Reading one site on a carboxymuconolactone decarboxylase family protein

Arginine is the residue that most sets this site apart: four of them sit on helices within a single patch, two of them side by side. The target is a carboxymuconolactone decarboxylase family protein from Actinomycetes, and the binder is a nanobody. The structures and the effects of every mutation are computed from models and interface scores; none has been measured in an experiment.

Target sequence: MLSTGPDAAPSPLPAHVAAQADELDPHFGEYLRLQSRMRSVSGPGTLTVRERAFATMSVDVHYQTLEESFEVHVRRALGAGATEQDVRAVLRFNAQFGTTRAWRAWKALNALLVTA
Starting nanobody: QVQLQESGGGLVQPGGSLRLSCAASGSTDGIIIIGWYRQAPGKQREQVATITDEGGTNYADSVKGRFTISRDNAKNTVYLQMNSLKPEDTAVYYCNALYYVGLEKVSHSWGQGTQVTVSS

A model of the two together, with the target as the first chain:
């Protein structure tokens, strides 16, 4: 079930993104490839798509990376079966760790969900 | 850039089946989520079915058990198999993709839509 190794497909790191990363720094390129492979691993002892999306949304709240990174993580959650109510619950839960940061994430979510 | 082209729409009787196709071209390895939305006259556009780059799928409650989304990465094509069609499924069906345009930048693309009409 696990998809690993150099011949394992697909890699979620797009070729043009990988090229940009390698042009900036090949060592960061290697970290990004590892990150992408670990995100793609499935099977026993791994997180589901929904669980990973919620975890990365929580990181976005506390680092305040509320632009395109946040959109990707919210859209992955919704695409994996999370409801808008579920997504809002994640932000509400994170308010215990920083209410203003969670409030800003709530505003960002509102703006994201209005676009359609 | 990602371009999307839908096909497979048409007129079908209640209880019938259709298979919609969404062919993606351009930077298709950057697609994060792709799927189907529909809009009936006088109604808001609604999500029907989506699939993520990590394999997660989601279906609207109204289509669960009747519709199946699938992806053929070799053909860069996403399919919506629609079975047990009802008049309420009548709508224009749109394909949409969210995709990377750069390391930290994303964009959306919409297809032009394909009409599905279910009538007795």
């Amino acid at each position: 079930m696990l998809s690993t190794g150099p011949d394992a497909a697909p890699s979620p790191l797009p070729a043009h993104v990988a090229a940009q990363a390698d042009e900036l720094d090949p060592h960061f390129g290697e970290y990004l490839r590892l990150q992408s492979r670990m995100r793609s691993v499935s099977g026993p002892g791994t997180l589901t798509v929904r669980e990973r999306a919620f975890a990365t949304m929580s990181v976005d709240v506390h680092y305040q990376t509320l632009e395109e990174s946040f959109e990707v993580h919210v859209r992955r959650a919704l695409g994996a079966g999370a409801t808008e109510q579920d997504v809002r619950a994640v932000l509400r839960f994170n308010a215990q760790f920083g209410t203003t940061r969670a409030w800003r994430a709530w505003k960002a979510l509102n703006a994201l969900l209005v676009t359609a | 850039q990602v371009q999307l082209q839908e096909s497979g729409g048409g007129l079908v009787q209640p209880g019938g089946s259709l298979r919609l196709s969404c062919a993606a071209s351009g930077s298709t390895d950057g697609i994060i989520i792709i799927g189907w939305y529909r809009q009936a006259p006088g109604k808001q556009r609604e999500q029907v079915a989506t699939i993520t780059d990590e394999g997660g799928t989601n279906y609207a409650d109204s289509v669960k058990g009747r519709f199946t989304i699938s992806r053929d990465n070799a053909k860069n094509t996403v399919y919506l198999q629609m079975n047990s069609l009802k008049p309420e499924d009548t709508a224009v069906y749109y394909c949409n993709a969210l995709y990377y345009v750069g390391l930290e930048k994303v964009s959306h693309s919409w297809g032009q839509g394909t009409q599905v009409t279910v009538s007795s």

Residues are counted sequentially along each chain, not by an antibody scheme. The target's arginines are R39, R52, R75 and R76. Around them lie acidic E68 and E71, apolar V17, L32, V49 and V72, a small turn at G79 and A80, and a proline-rich loop from D7 to P14. Each step below changes one or two binder residues in the current lead, which at first is the starting nanobody.

1. Step 1 makes E104P in CDR3, and the design ranks about the same, so the current lead is unchanged. The swap trades a flexible acid for a rigid, uncharged residue. Neither version has a modelled placement reliable enough to read contacts from, so the structure offers no explanation.

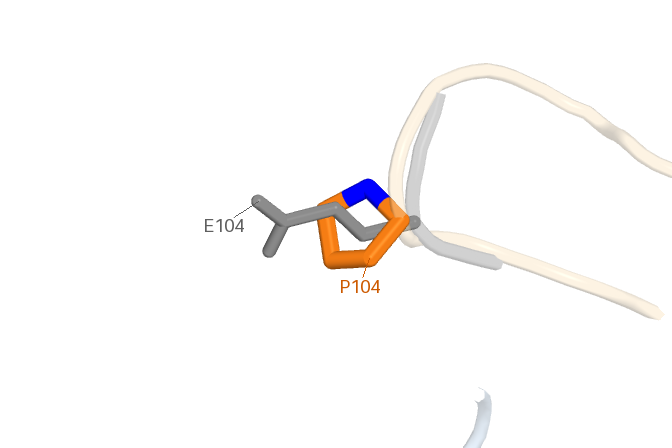
E104P, with the old side chain gray and the new one orange; target residues are blue in these close-ups, but none lies near enough to be drawn here. Throughout, dashed lines are the polar contacts of just the one model drawn; the description keeps to bonds found in a majority of the models.

2. Step 2 combines I32W in CDR1 with L103T in CDR3. The pair ranks worse and is dropped. One mutation adds a large aromatic ring, while the other replaces an apolar side chain with a smaller, more polar one. The placement is still too uncertain to say what either residue touches, or which one costs more.

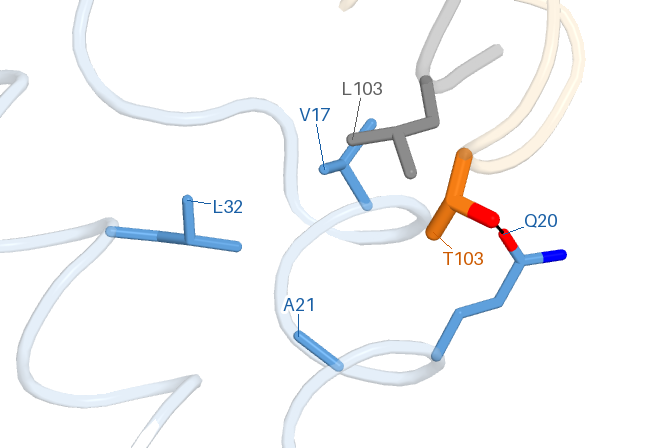
L103T, shown near target residues V17, Q20, A21 and L32.

3. Step 3 pairs G30F in CDR1 with L103P in CDR3, and the predicted effect is negative. The lead stays as it was. Phenylalanine puts bulk where there was no side chain, and proline stiffens the CDR3 loop. Again no dependable contacts exist before or after, so the cause remains open.

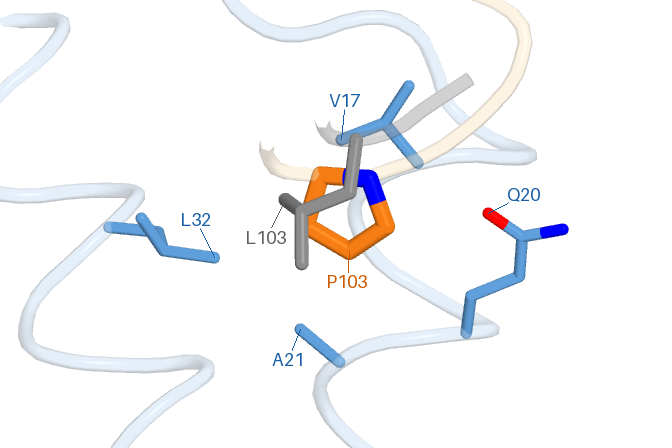
L103P, shown near target residues V17, Q20, A21 and L32.

4. Step 4 joins T52L in CDR2 and L103Y in CDR3. It ranks better, and both mutations are carried forward. The modelled placement is now clear enough to read: the binder's L52 rests against target R76, G79 and A80, and its Y103 against target L32. Both new side chains are larger, and probably cover more of the apolar surface, though the step cannot divide the credit between them.

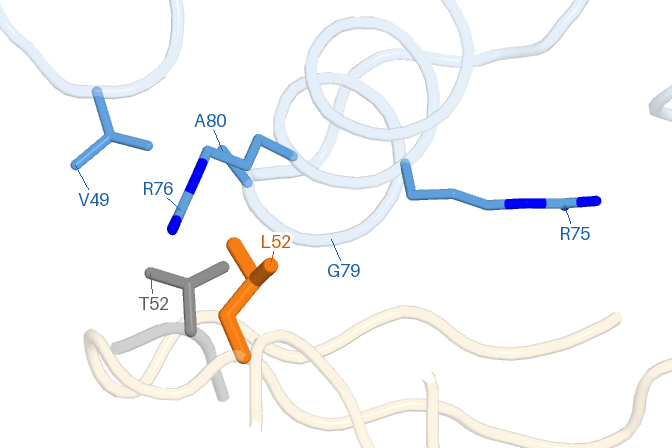
T52L, shown with target residues V49, R75, R76, G79 and A80.

5. Step 5 tests D53E in CDR2 with E104N in CDR3, and the change is predicted to be tolerated: the ranking hardly moves, and the current lead stands. The lead's D53 forms a salt bridge with target R76, but E53 makes only slight contact with R76 and S11. Residue 104 grazes target E68 either way, and the binder's E54 loses its salt bridge with target R52. The contacts do not explain why these losses leave the ranking level.

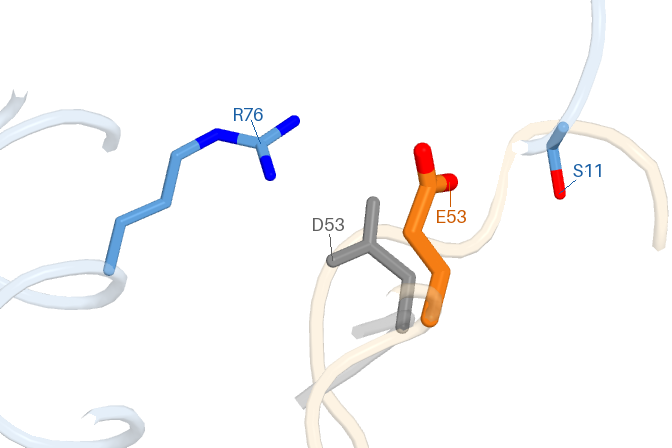
D53E, shown with target residues S11 and R76.

6. Step 6 brings L98F and G102V, both in CDR3. The pair is expected to help, and it becomes part of the current lead. L98 lay against target E71 and R75; F98 covers those and V72 too, perhaps because its aromatic ring is larger. V102 now packs against target Q20, which G102 only brushed. The binder's D29 and E104 gain side-chain hydrogen bonds to target H16 and Q20, and the backbone of V101 gains one to H16. Some CDR2 contacts are lost, including L52 against R76. The two mutations are not separated.

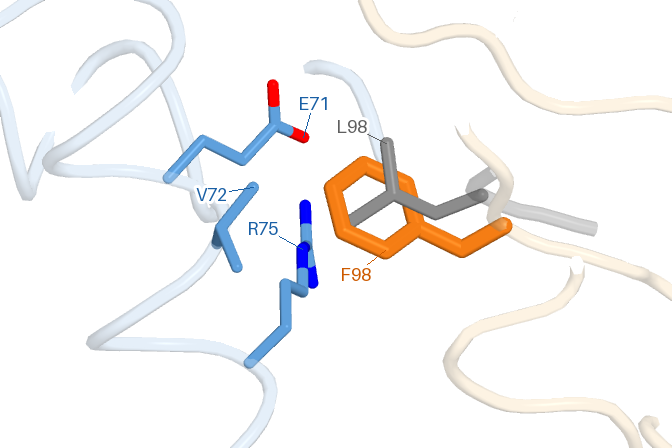
L98F, shown with target residues E71, V72 and R75.

7. Step 7 tries L52I in CDR2 and Y103L in CDR3, and is predicted to be damaging, so neither is kept. I52 holds on to target G79 and A80 and adds V49. L103 still lies against target V17 and L32, but the backbone hydrogen bond from position 103 to Q20 disappears, as does D29's bond to H16. A new salt bridge from the binder's E54 to target R39 does not rescue the ranking. Losing the larger aromatic ring at 103 may matter, but the step does not isolate it.

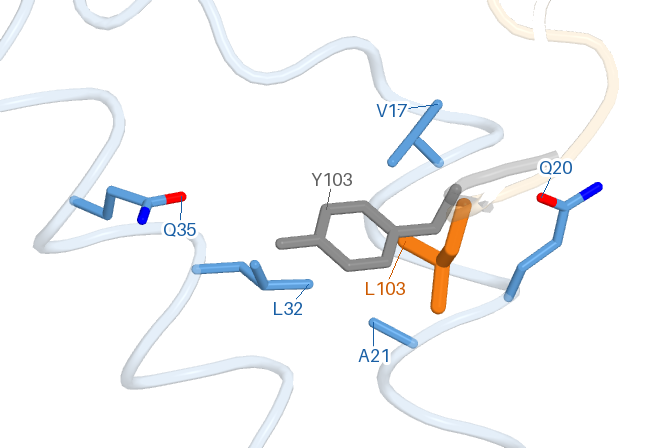
Y103L, shown with target residues V17, Q20, A21, L32 and Q35.

8. Step 8 is E104I alone, in CDR3. It ranks worse and is set aside. In the current lead, the side chain of E104 hydrogen-bonds to target Q20. I104 cannot do that, and only skims target E68. The likely reason is the loss of a polar group facing a polar partner.

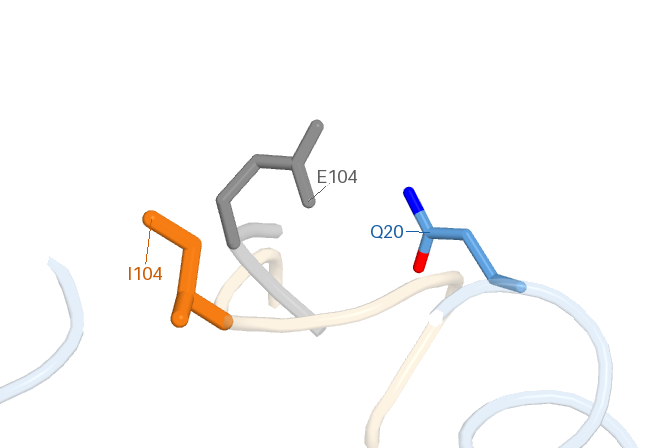
E104I, shown with target residue Q20.

9. Step 9 makes L52T, which returns this CDR2 position to its starting residue. The result is expected to be a weaker binder, and L52 stays. L52 packs against target G79 and A80; T52 keeps only G79. Threonine is smaller and more polar, so it probably covers this apolar turn less well. Here, position 52 is tested by itself.

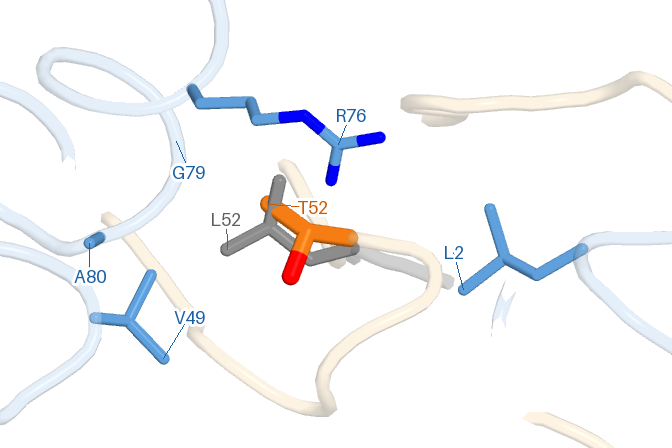
L52T, shown with target residues L2, V49, R76, G79 and A80.

10. Step 10 is F98Y in CDR3, and the predicted effect is negative; F98 remains in the lead. Tyrosine lies against the same target residues as phenylalanine did: E71, V72 and R75. The listed contacts therefore do not explain the drop. The one chemical difference is an added hydroxyl, which may be unwelcome in this spot.

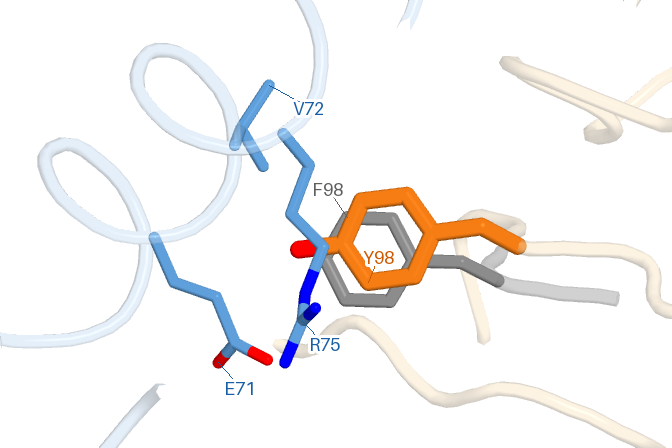
F98Y, shown with target residues E71, V72 and R75.

11. Step 11 makes G30E in CDR1, and it ranks far worse, so glycine is retained. G30 only lightly touches target P14 and H16. With glutamate there, the model no longer settles on a reliable placement. A likely reason is that the position has little room for a long, charged side chain.

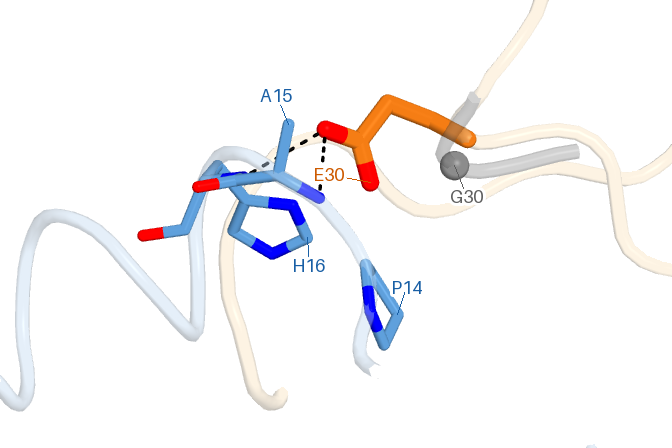
G30E, shown with target residues P14, A15 and H16.

12. Step 12 couples S27Q in CDR1 with V106F in CDR3. This is predicted to be strongly damaging, and neither mutation is kept. Before the change, S27 makes slight contact with target H16, while V106 packs against target E68 and hydrogen-bonds to it through its backbone. Afterward, no trustworthy placement remains. Both new side chains are larger, which may be the trouble, but the two cannot be told apart.

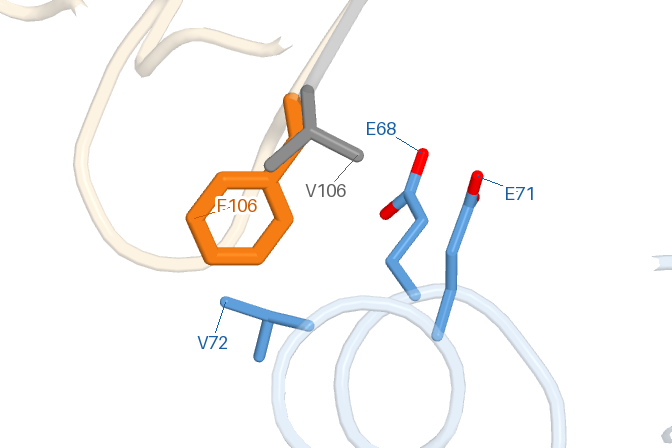
V106F, shown with target residues E68, E71 and V72.

13. Step 13 combines F98Y with V101E, both in CDR3, and ranks worse. The current lead is untouched. V101 had given a backbone hydrogen bond to target H16, and F98 had covered E71, V72 and R75; now neither position has a dependable contact. F98Y alone kept its placement in step 10, so the loss appears only once V101E is added. Putting a charge in place of an apolar side chain may be the reason.

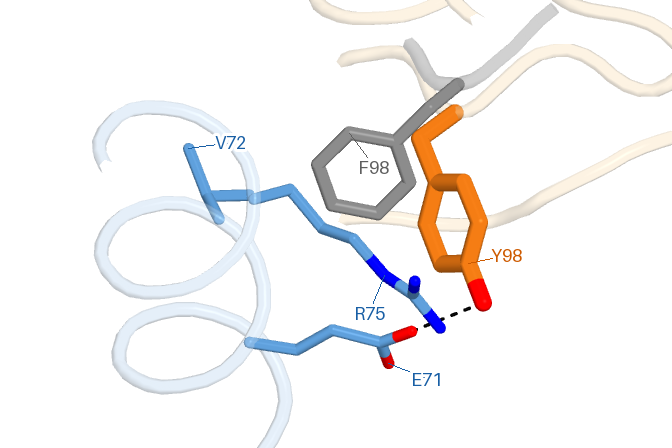
F98Y, made here together with V101E, shown with target residues E71, V72 and R75.

14. Step 14 makes G30P in CDR1 and G56D in CDR2, and is expected to hurt; both glycines stay. P30 packs against target P14, and D56 against target V49. The side chains of the binder's Q47 and T50 also gain hydrogen bonds to the target backbone at L78 and G79. Against that, V102 and E104 both lose their contacts with target Q20. Those CDR3 losses may outweigh the gains, though the step cannot say which mutation brings them.

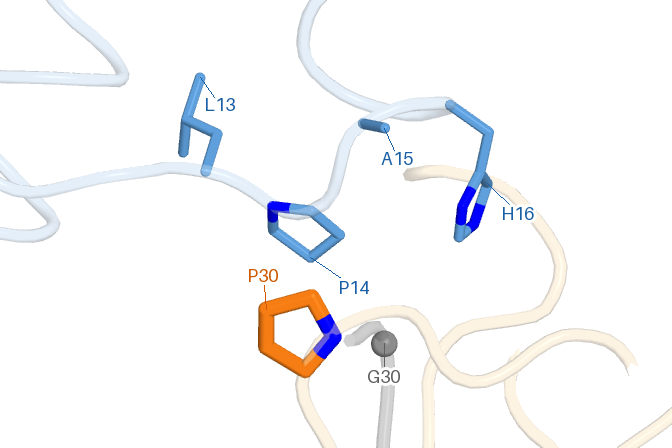
G30P, shown with target residues L13, P14, A15 and H16.

15. Step 15 pairs F98L with K105S in CDR3, and the design ranks worse than the current lead, which is kept. F98 had covered target E71, V72 and R75, and K105 had brushed target E68. Neither new residue has a reliable contact. Leucine lacks the aromatic ring and serine lacks the positive charge that could suit acidic E68; either loss could contribute.

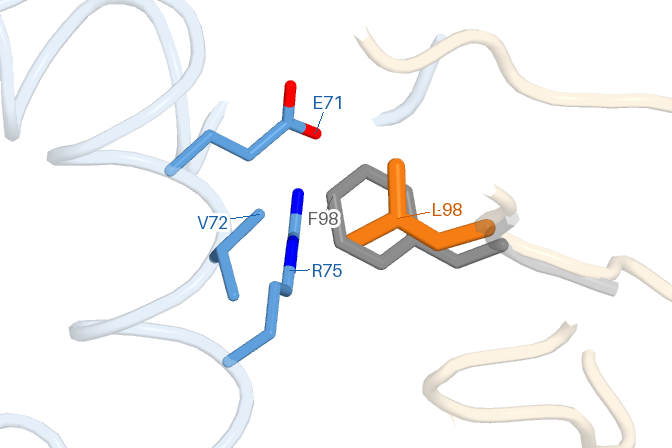
F98L, shown with target residues E71, V72 and R75.

16. Step 16 changes V102T and Y103S, neighbors in CDR3. The pair is predicted to be disadvantageous and is dropped. T102 still packs against target Q20. S103, however, gives up its packing on V17 and L32 and its backbone hydrogen bond to Q20, keeping only slight contact. E104 loses its bond to Q20 as well. Serine is probably too small to fill tyrosine's place, but the mutations were made together.

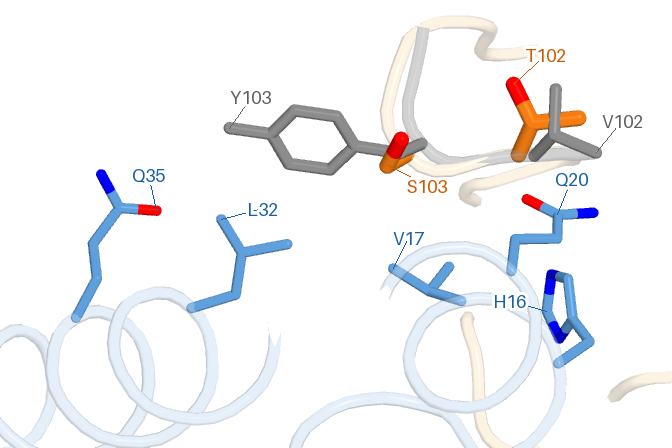
Y103S and V102T, shown with target residues H16, V17, Q20, L32 and Q35.

17. Step 17 joins I33V in CDR1 and I51F in CDR2. It ranks far better, and both are carried forward. I33 had packed against target R75; V33 only grazes R75, R76 and G79. I51 had no steady contact, whereas F51 lies against target A8, perhaps because the larger ring reaches the loop. The whole placement shifts: Q47 and T50 gain side-chain hydrogen bonds to the target backbone at L78 and G79, and L52 regains R76, while V102 leaves Q20. The gain belongs to the pair.

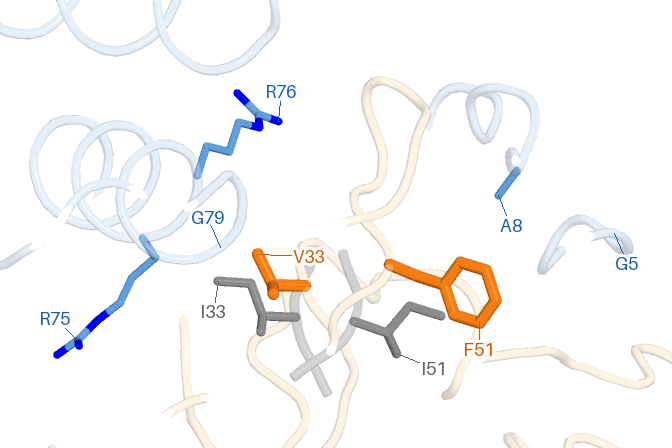
I33V and I51F, shown with target residues G5, A8, R75, R76 and G79.

18. Step 18 makes T28I in CDR1. The predicted effect is positive, and I28 joins the lead. Residue 28 has no steady target contact before or after, so any benefit must be indirect. Nearby, D29 now packs against target P12 but gives up hydrogen bonds at A15 and H16; L52 gains V49 and loses R76. This mixed exchange does not clearly explain the improvement.

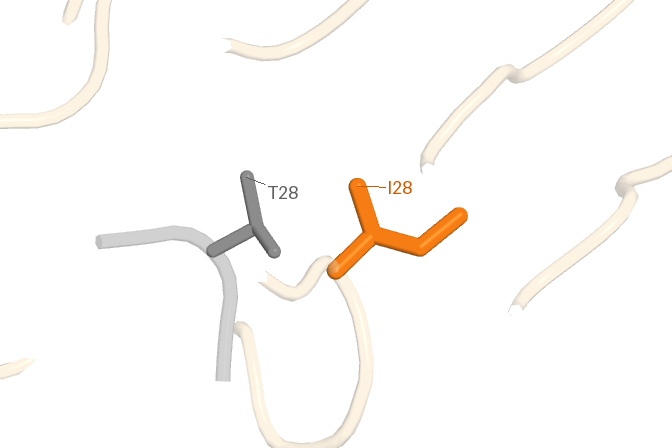
T28I, with no target residue near enough to be drawn.

The best design overall is the lead after step 18. It carries T28I, I33V, I51F, T52L, L98F, G102V and L103Y, and is predicted to rank far better than the start.

Final nanobody: QVQLQESGGGLVQPGGSLRLSCAASGSIDGIIVIGWYRQAPGKQREQVATFLDEGGTNYADSVKGRFTISRDNAKNTVYLQMNSLKPEDTAVYYCNAFYYVVYEKVSHSWGQGTQVTVSS

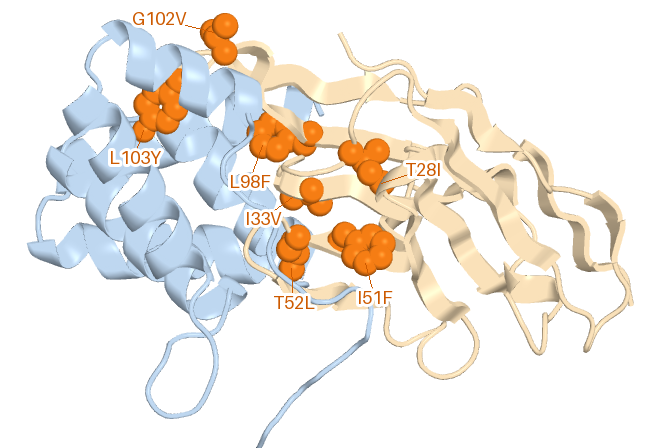
The whole final complex, with the target pale blue, the binder pale orange, and the side chains that differ from the start shown as orange spheres.

What this target wants from a binder, as far as the predictions show, is an apolar and aromatic surface with acids placed to meet its arginines. In CDR2, they favor leucine at 52, against target V49, G79 and A80; threonine alone ranks worse, and isoleucine does so in company. Phenylalanine at 51 reaches the D7 and A8 loop, but was tested only alongside I33V. D53 and E54 form modelled salt bridges with the arginines, R76 above all, yet D53E with E104N made little difference, so the exact acid at 53 is unsettled.

In CDR3, the predictions favor phenylalanine at 98, over E71, V72 and R75, and tyrosine at 103, over V17 and L32. The case for 103 is less certain, because its replacements always came with a partner. Glutamate at 104 suits Q20 in the later leads, although changes there were neutral earlier. In the final model, the side chains of Q47 and T50 bond to the target backbone around L78 and G79; neither was varied, so they are sensible to leave alone.

What to avoid is bulk or charge at G30, where glutamate alone is strongly unfavorable and phenylalanine and proline also rank worse in pairs. A hydroxyl on the ring at 98, an apolar residue at 104 and a small polar one at 52 are also disfavored. V101E and V106F look risky, but neither was tested alone.